This site on a helix-turn-helix transcriptional regulator from Erysipelotrichaceae poses a problem of mixed chemistry. Its helices and loops display hydrophobic side chains beside acidic and basic ones, so a binder must cover the greasy surface without burying a charge that has no partner.

The target sequence: MNHKSDVEAWATALILKRLRSAKGLKQYQFADEIQMSLHKYNRIENARGKLSQEDLEKIAEYYQMSVEDLFLKIHKEIKILQGEEKEYFAKEKINYLKIRDERYQNK

The starting binder, a 116-residue nanobody: EVQLQASGGGLVQAGGSLRLSCAASRSINDLYVMGWYRQAPGKQRELVASIFSTGSTNYPDSVKGRFAISRDNAENTVYLQMNSLKPEDTAVYYCNTLLWWFREFWGQGTQVTVSS

Predicted structure:
Amino acid sequence: MNHKSDVEAWATALILKRLRSAKGLKQYQFADEIQMSLHKYNRIENARGKLSQEDLEKIAEYYQMSVEDLFLKIHKEIKILQGEEKEYFAKEKINYLKIRDERYQNK
Amino acid sequence: EVQLQASGGGLVQAGGSLRLSCAASRSINDLYVMGWYRQAPGKQRELVASIFSTGSTNYPDSVKGRFAISRDNAENTVYLQMNSLKPEDTAVYYCNTLLWWFREFWGQGTQVTVSS
Repeated sequence: MNHKSDVEAWATALILKRLRSAKGLKQYQFADEIQMSLHKYNRIENARGKLSQEDLEKIAEYYQMSVEDLFLKIHKEIKILQGEEKEYFAKEKINYLKIRDERYQNK
Repeated sequence: EVQLQASGGGLVQAGGSLRLSCAASRSINDLYVMGWYRQAPGKQRELVASIFSTGSTNYPDSVKGRFAISRDNAENTVYLQMNSLKPEDTAVYYCNTLLWWFREFWGQGTQVTVSS
């Protein structure tokens, strides 16, 4: 898979995991809150799926933030991840790709 | 599939104003967010203004109160009004758009130079 296309899914997964963890929620609890199947949500948090715009709106509403702010937060994370790859190759690139490929374990 | 043409740069004295234009090749009603970025030599490209299809705008603290982004749907153009310009605003300015799932399209840059 082209690394550029994967970075959007990875950034989305990282942001959503941070927000969910800050609330102390497990994935099934959060998925229920936003009316999403656990299977679909799990794929998103493992960088294996894409959010629809409607899904991002539901997530933003749950966290009491505007969808625009959440979208820009994810976009900023995309730029951080892309910058890390340009500035130094090896430090975390291999590690985070392995984590995504394992999808059931986060490091 | 989205072509963006930025224009309006130039040389201006500190304290002056410039207005940048970003013309899009398709209706800006179909573009989720449009933004202006700038890059000075040796620095990373940074966001200076964005406007969503809803009209919502965002600015970093470094330009807040001095820069204003606006849209003209009839002209398919987004503007950046830059007031109270400082030498540190000197940069190449780029406009971009993000479609859903962060599909990104960039215009060519326009040089803004602010002399002291």

Residues are numbered sequentially along each chain, not by an antibody scheme. Every verdict on binding comes from a prediction of the interface, so structures and outcomes alike are computed rather than measured.

## Positions 56 and 101

What happens when the starting nanobody takes the swaps S56→P in CDR2 and W101→L in CDR3?

The pair is predicted to diminish binding sharply. Originally S56 touches target E68, while W101 spreads across target E8, A9, T12, K50 and L51. The variant cannot be placed reliably. Leucine may cover too little surface, or proline may distort CDR2.

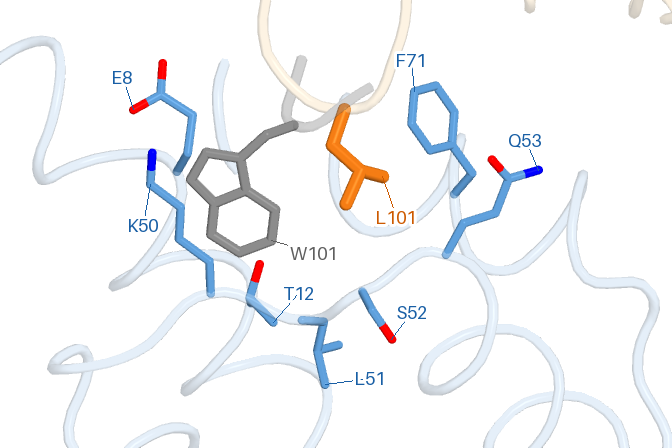
W101→L, laid onto the earlier pose near target E8, T12, K50 and L51, with the old side chain gray, the new one orange and target residues blue. Only one of the repeated predictions is pictured each time, with dashes for its possible hydrogen bonds; the text counts only contacts that most of the models share.

## Positions 32 and 99

How does the starting design respond to Y32→R in CDR1 with L99→M in CDR3?

It becomes a far poorer predicted binder. Y32 rests against target Q53 and F71, whereas L99 only grazes F71. No dependable pose emerges for the variant. Trading a ring for a charge beside F71 is a plausible cause, though neither swap is tested alone.

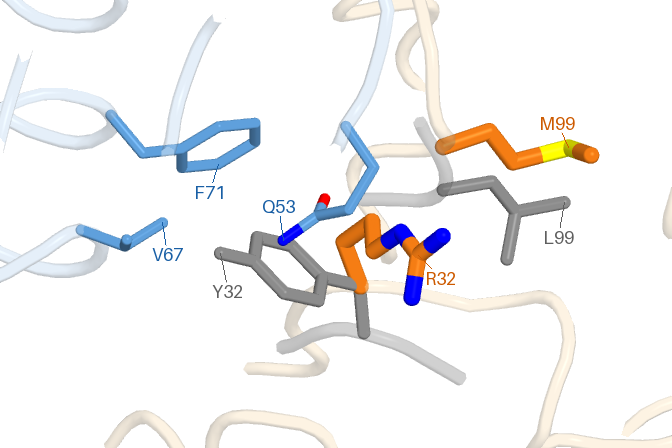
Y32→R and L99→M beside target Q53, V67 and F71.

## Positions 98 and 99

Do the conservative CDR3 swaps L98→V and L99→I make a difference?

Yes, the variant underperforms the start in silico. L98 reaches target F71 and H75, but the shorter valine reaches only F71. I99 makes no consistent contact. Both new residues are still hydrophobic, so reach or shape probably matters.

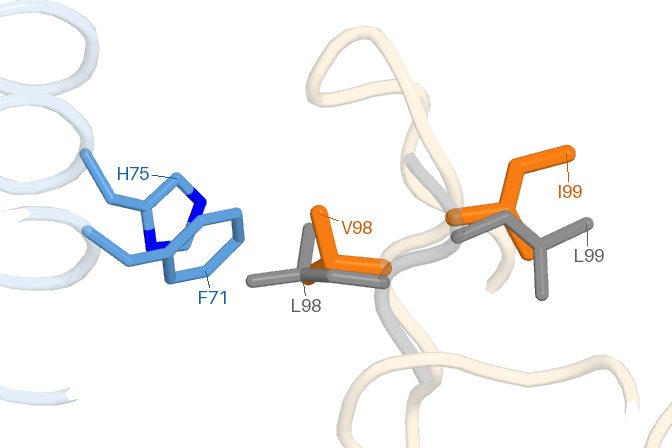
L98→V and L99→I with target F71 and H75.

## Position 100

What does W100→F do in the nanobody's CDR3?

It is predicted to impair binding severely. W100 hydrogen-bonds to the backbone of target L51 and nestles against S52, Q53, L56 and F71. Phenylalanine is smaller and lacks the indole NH, either of which could explain why the variant finds no settled position.

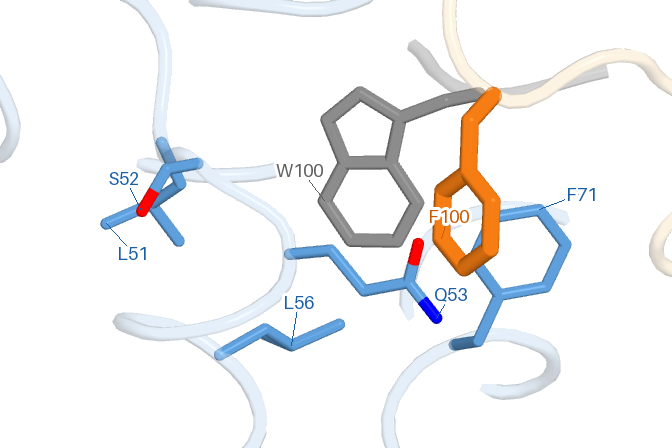
W100→F, laid onto the earlier pose among target L51, S52, Q53, L56 and F71.

## Positions 56 and 102

How does the start fare with S56→V in CDR2 and F102→W in CDR3?

The modelled interface improves. V56 touches target E68, as serine does. W102 keeps phenylalanine's contacts with target E8, F71, I74, H75 and I78, and adds a hydrogen bond to the F71 backbone, although binder W101 loses touch with target T12. The new bond is a likely contributor, but the two swaps cannot be separated. Both carry forward in the best design so far.

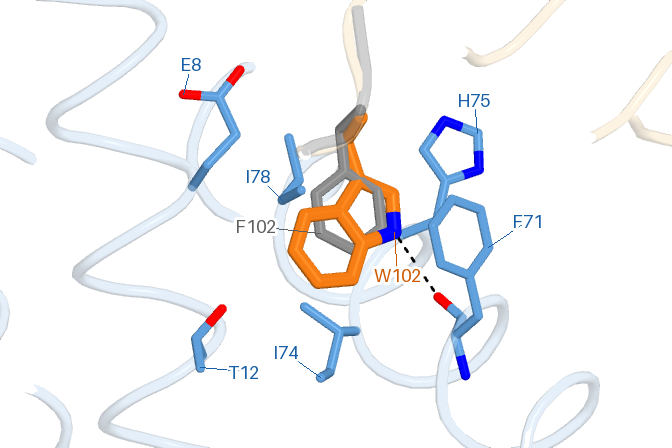
F102→W among target E8, F71, I74, H75 and I78.

## Position 101

What follows when this design takes W101→S?

The swap is predicted to diminish binding. Tryptophan covers target E8, A9, K50 and L51, while serine merely brushes E8. Binder W100 also loses its hydrogen bond to target L51, and binder N58 its contact with target L72. The large ring may therefore steady the wider interface.

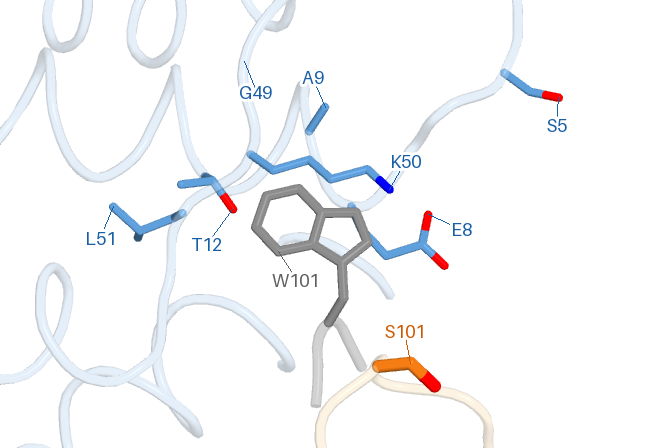
W101→S near target E8, A9, K50 and L51.

## Positions 32 and 52

What is the effect of Y32→P in CDR1 together with F52→K in CDR2?

This variant heavily underperforms in silico. In the best design so far, both rings meet target F71, and F52 also touches E68 and L72. Lysine could in principle pair with E68, but no credible pose appears. Losing two rings around F71 may outweigh any such attraction.

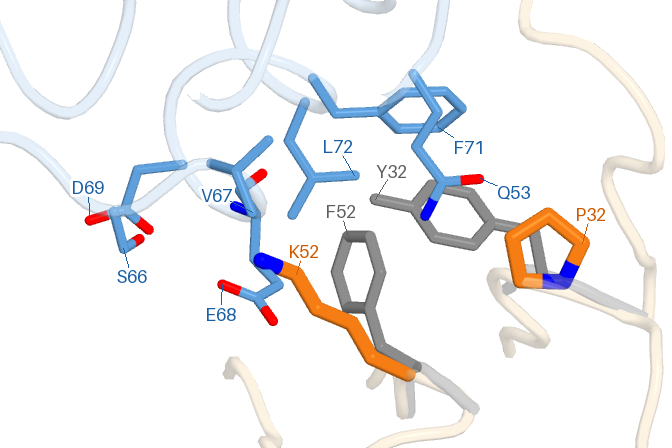
Y32→P and F52→K, laid onto the earlier pose by target Q53, E68, F71 and L72.

## Positions 50 and 98

Where do S50→D in CDR2 and L98→Y in CDR3 leave the binder?

They leave it a much poorer predicted binder. S50 skims target L72, and L98 lies against target F71 and H75. The variant's placement is uncertain. Aspartate may bring charge too near a hydrophobic surface, or tyrosine may crowd the space that leucine fills.

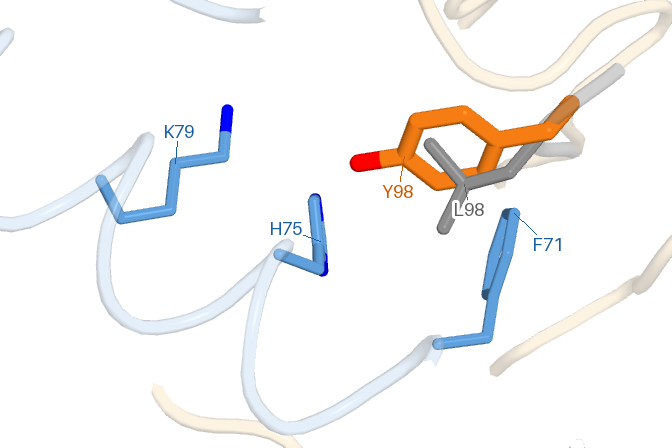
L98→Y, laid onto the earlier pose beside target F71, H75 and K79.

## Positions 58 and 102

What comes of pairing N58→L in CDR2 with W102→D in CDR3?

The modelled interface deteriorates drastically. N58 touches target L72, and W102 sits among target E8, F71, I74, H75 and I78. The variant has no trustworthy pose. Aspartate gives up the ring and could repel E8, making it the likelier culprit, though L58 may contribute.

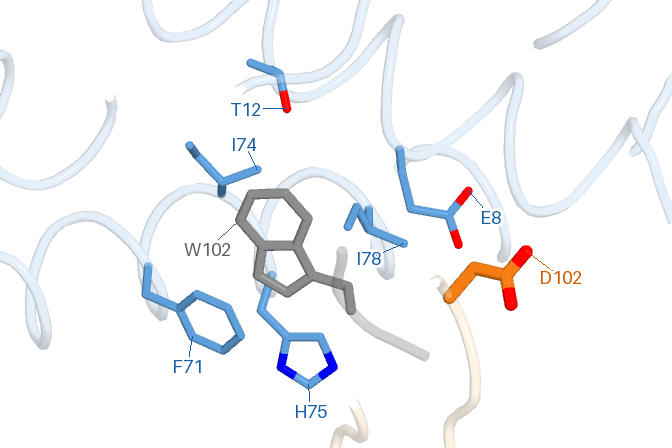
W102→D, laid onto the earlier pose among target E8, F71, I74, H75 and I78.

## Position 98

How does the binder's L98→E fare on its own?

It is predicted to impair binding greatly. Leucine offers a nonpolar surface to target F71 and H75, and with glutamate the complex is no longer well defined. The cost of stripping water from a carboxylate beside F71 is a reasonable explanation.

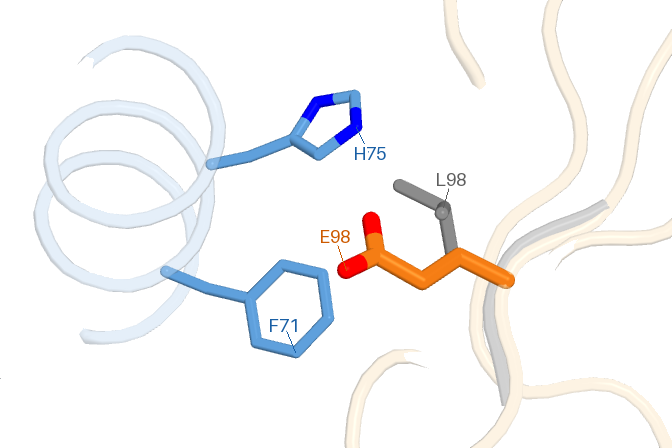
L98→E, laid onto the earlier pose next to target F71 and H75.

## Position 56

What does V56→Y in CDR2 do to the best design so far?

It is predicted to boost binding. Valine touches only target E68. Tyrosine keeps that contact and extends to S66 and D69, hydrogen-bonding to both. A long, rigid side chain with a hydroxyl tip seems to suit this polar, acidic patch. Y56 carries forward alongside W102.

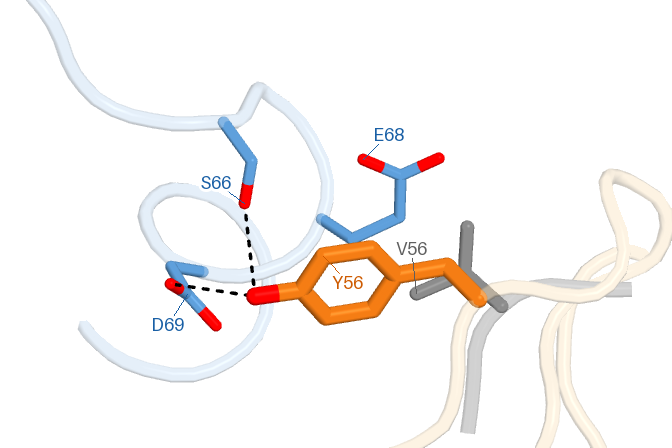
V56→Y with target S66, E68 and D69.

## Tryptophans at 32 and 52

With Y56 in place, how does the binder respond to Y32→W and F52→W?

It becomes a far poorer predicted binder. Y32 contacts target Q53 and F71, and F52 contacts target E68, F71 and L72. With two tryptophans, no convincing arrangement emerges. Aromatic character alone appears insufficient, perhaps because one or both rings are too bulky.

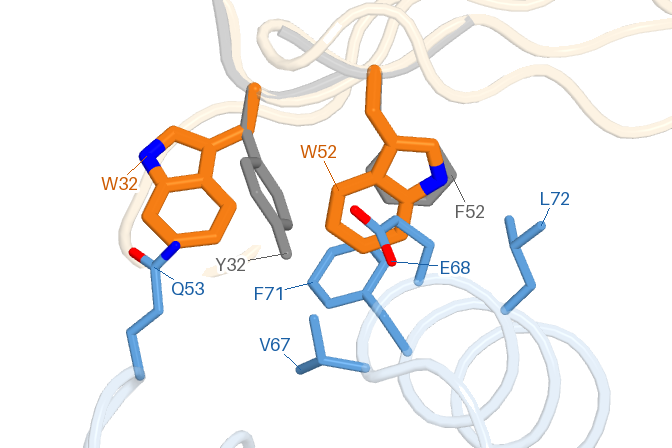
Y32→W and F52→W, laid onto the earlier pose near target Q53, E68, F71 and L72.

## Smaller residues at 32 and 52

What if the swaps are instead Y32→F and F52→S?

The variant underperforms in silico by a wide margin, and its position on the target is unresolved. Position 32 loses only a hydroxyl, while position 52 loses the whole ring that meets target E68, F71 and L72. The latter seems more consequential, but the pair cannot establish that.

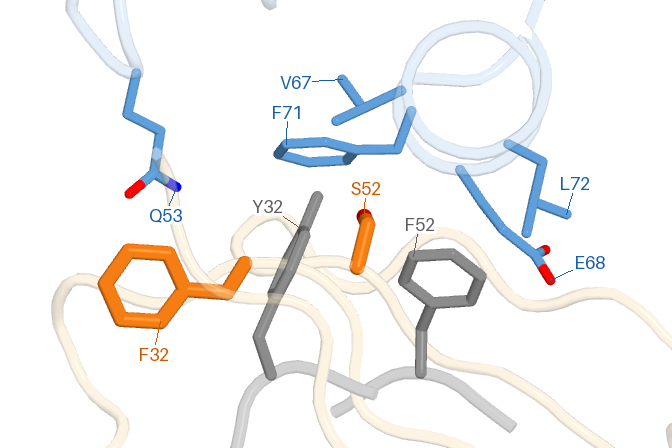
Y32→F and F52→S beside target Q53, E68, F71 and L72.

## Position 52

Does F52→Y alone, which adds just a hydroxyl to the binder, change anything?

Yes, it is predicted to diminish binding steeply. Phenylalanine fits against target E68, F71 and L72, but the tyrosine variant yields no reliable pose, so contacts cannot explain the result. The hydroxyl may lack room or a partner.

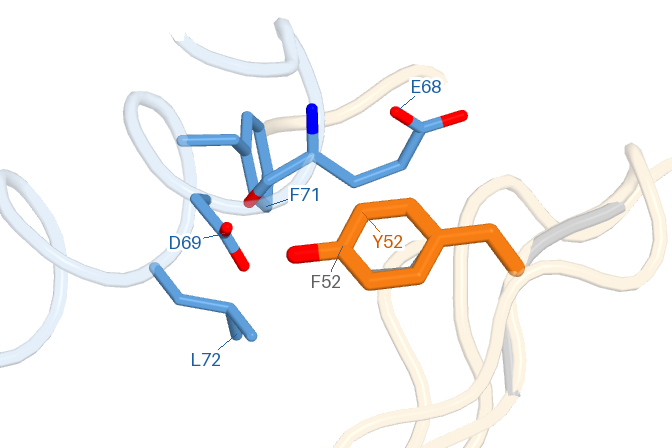
F52→Y, laid onto the earlier pose by target E68, D69, F71 and L72.

## Methionine at 56

How does Y56→M compare with the best design so far?

The modelled interface deteriorates. Methionine retains target E68 but loses the packing and hydrogen bonds with S66 and D69, and binder N58 parts from target L72. This suggests that tyrosine's ring and hydroxyl offer something a long, flexible chain does not.

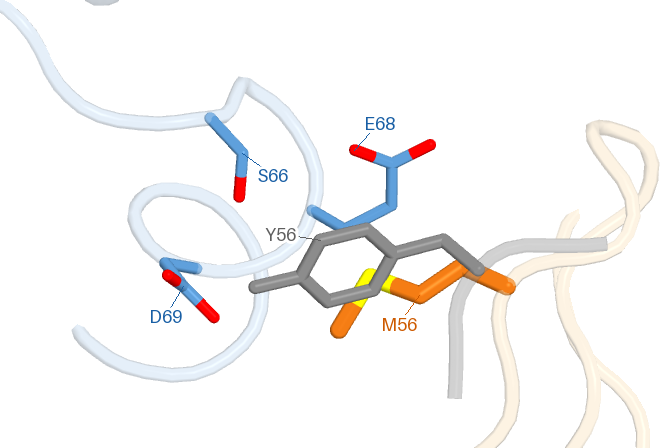
Y56→M with target S66, E68 and D69.

## Positions 100 and 101

What results from W100→N with W101→E in CDR3?

Together they are predicted to impair binding severely. W100 spans target S52, Q53, L56 and F71 and bonds to the L51 backbone, while W101 covers target E8, A9, K50 and L51. The variant has no clear placement. Losing both rings probably removes too much packing, and glutamate may also repel E8.

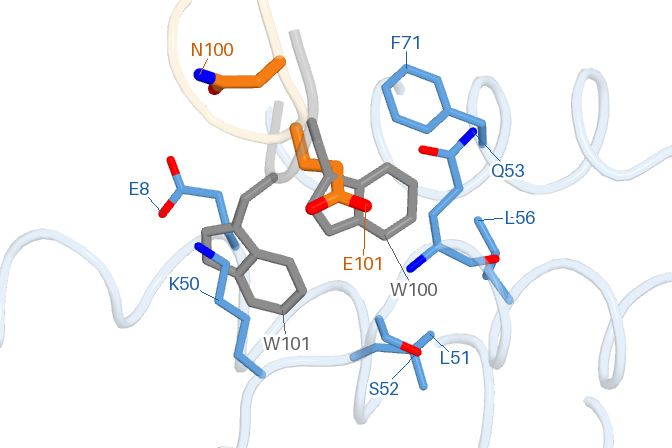
W100→N and W101→E, laid onto the earlier pose near target E8, K50, L51, Q53 and F71.

## What the target wants

The best design overall carries S56→Y and F102→W, and it outperforms the start in silico with a confidently predicted interface.

Its sequence: EVQLQASGGGLVQAGGSLRLSCAASRSINDLYVMGWYRQAPGKQRELVASIFSTGYTNYPDSVKGRFAISRDNAENTVYLQMNSLKPEDTAVYYCNTLLWWWREFWGQGTQVTVSS

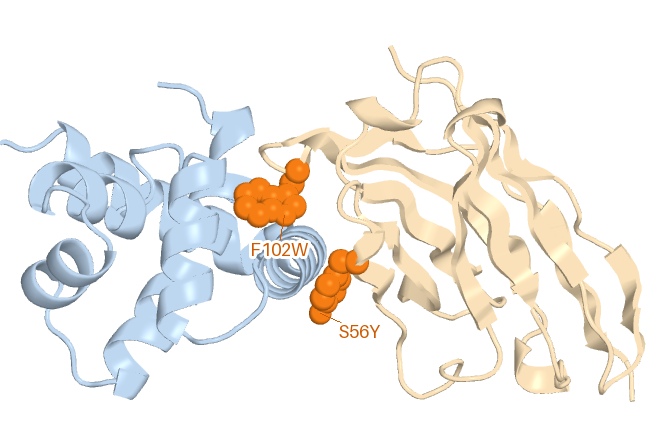
The whole final complex, with the target pale blue, the binder pale orange and the changed side chains, Y56 and W102, as orange spheres.

The predictions favor surrounding target F71 with the binder's Y32, F52, L98, W100 and W102. Fit appears to matter, since phenylalanine is preferred even to tyrosine at 52, and no variant that replaces L98 matches the design it comes from. In CDR3 they favor three consecutive tryptophans: W100 and W102 hydrogen-bond to the target backbone, and W101 covers the patch around target E8 and L51.

At the polar rim they favor tyrosine at 56, where it bonds to target S66 and D69. Binder T54 bonds to target E68, and binder E104 bonds to target H75 and forms a salt bridge with K79, though neither binder position is varied.

The predictions disfavor shrinking the CDR3 rings or placing a charge at 98. On the weaker evidence of paired swaps, they also disfavor charges at 32, 52, 101 and 102, and added bulk at 32, 52 and 98.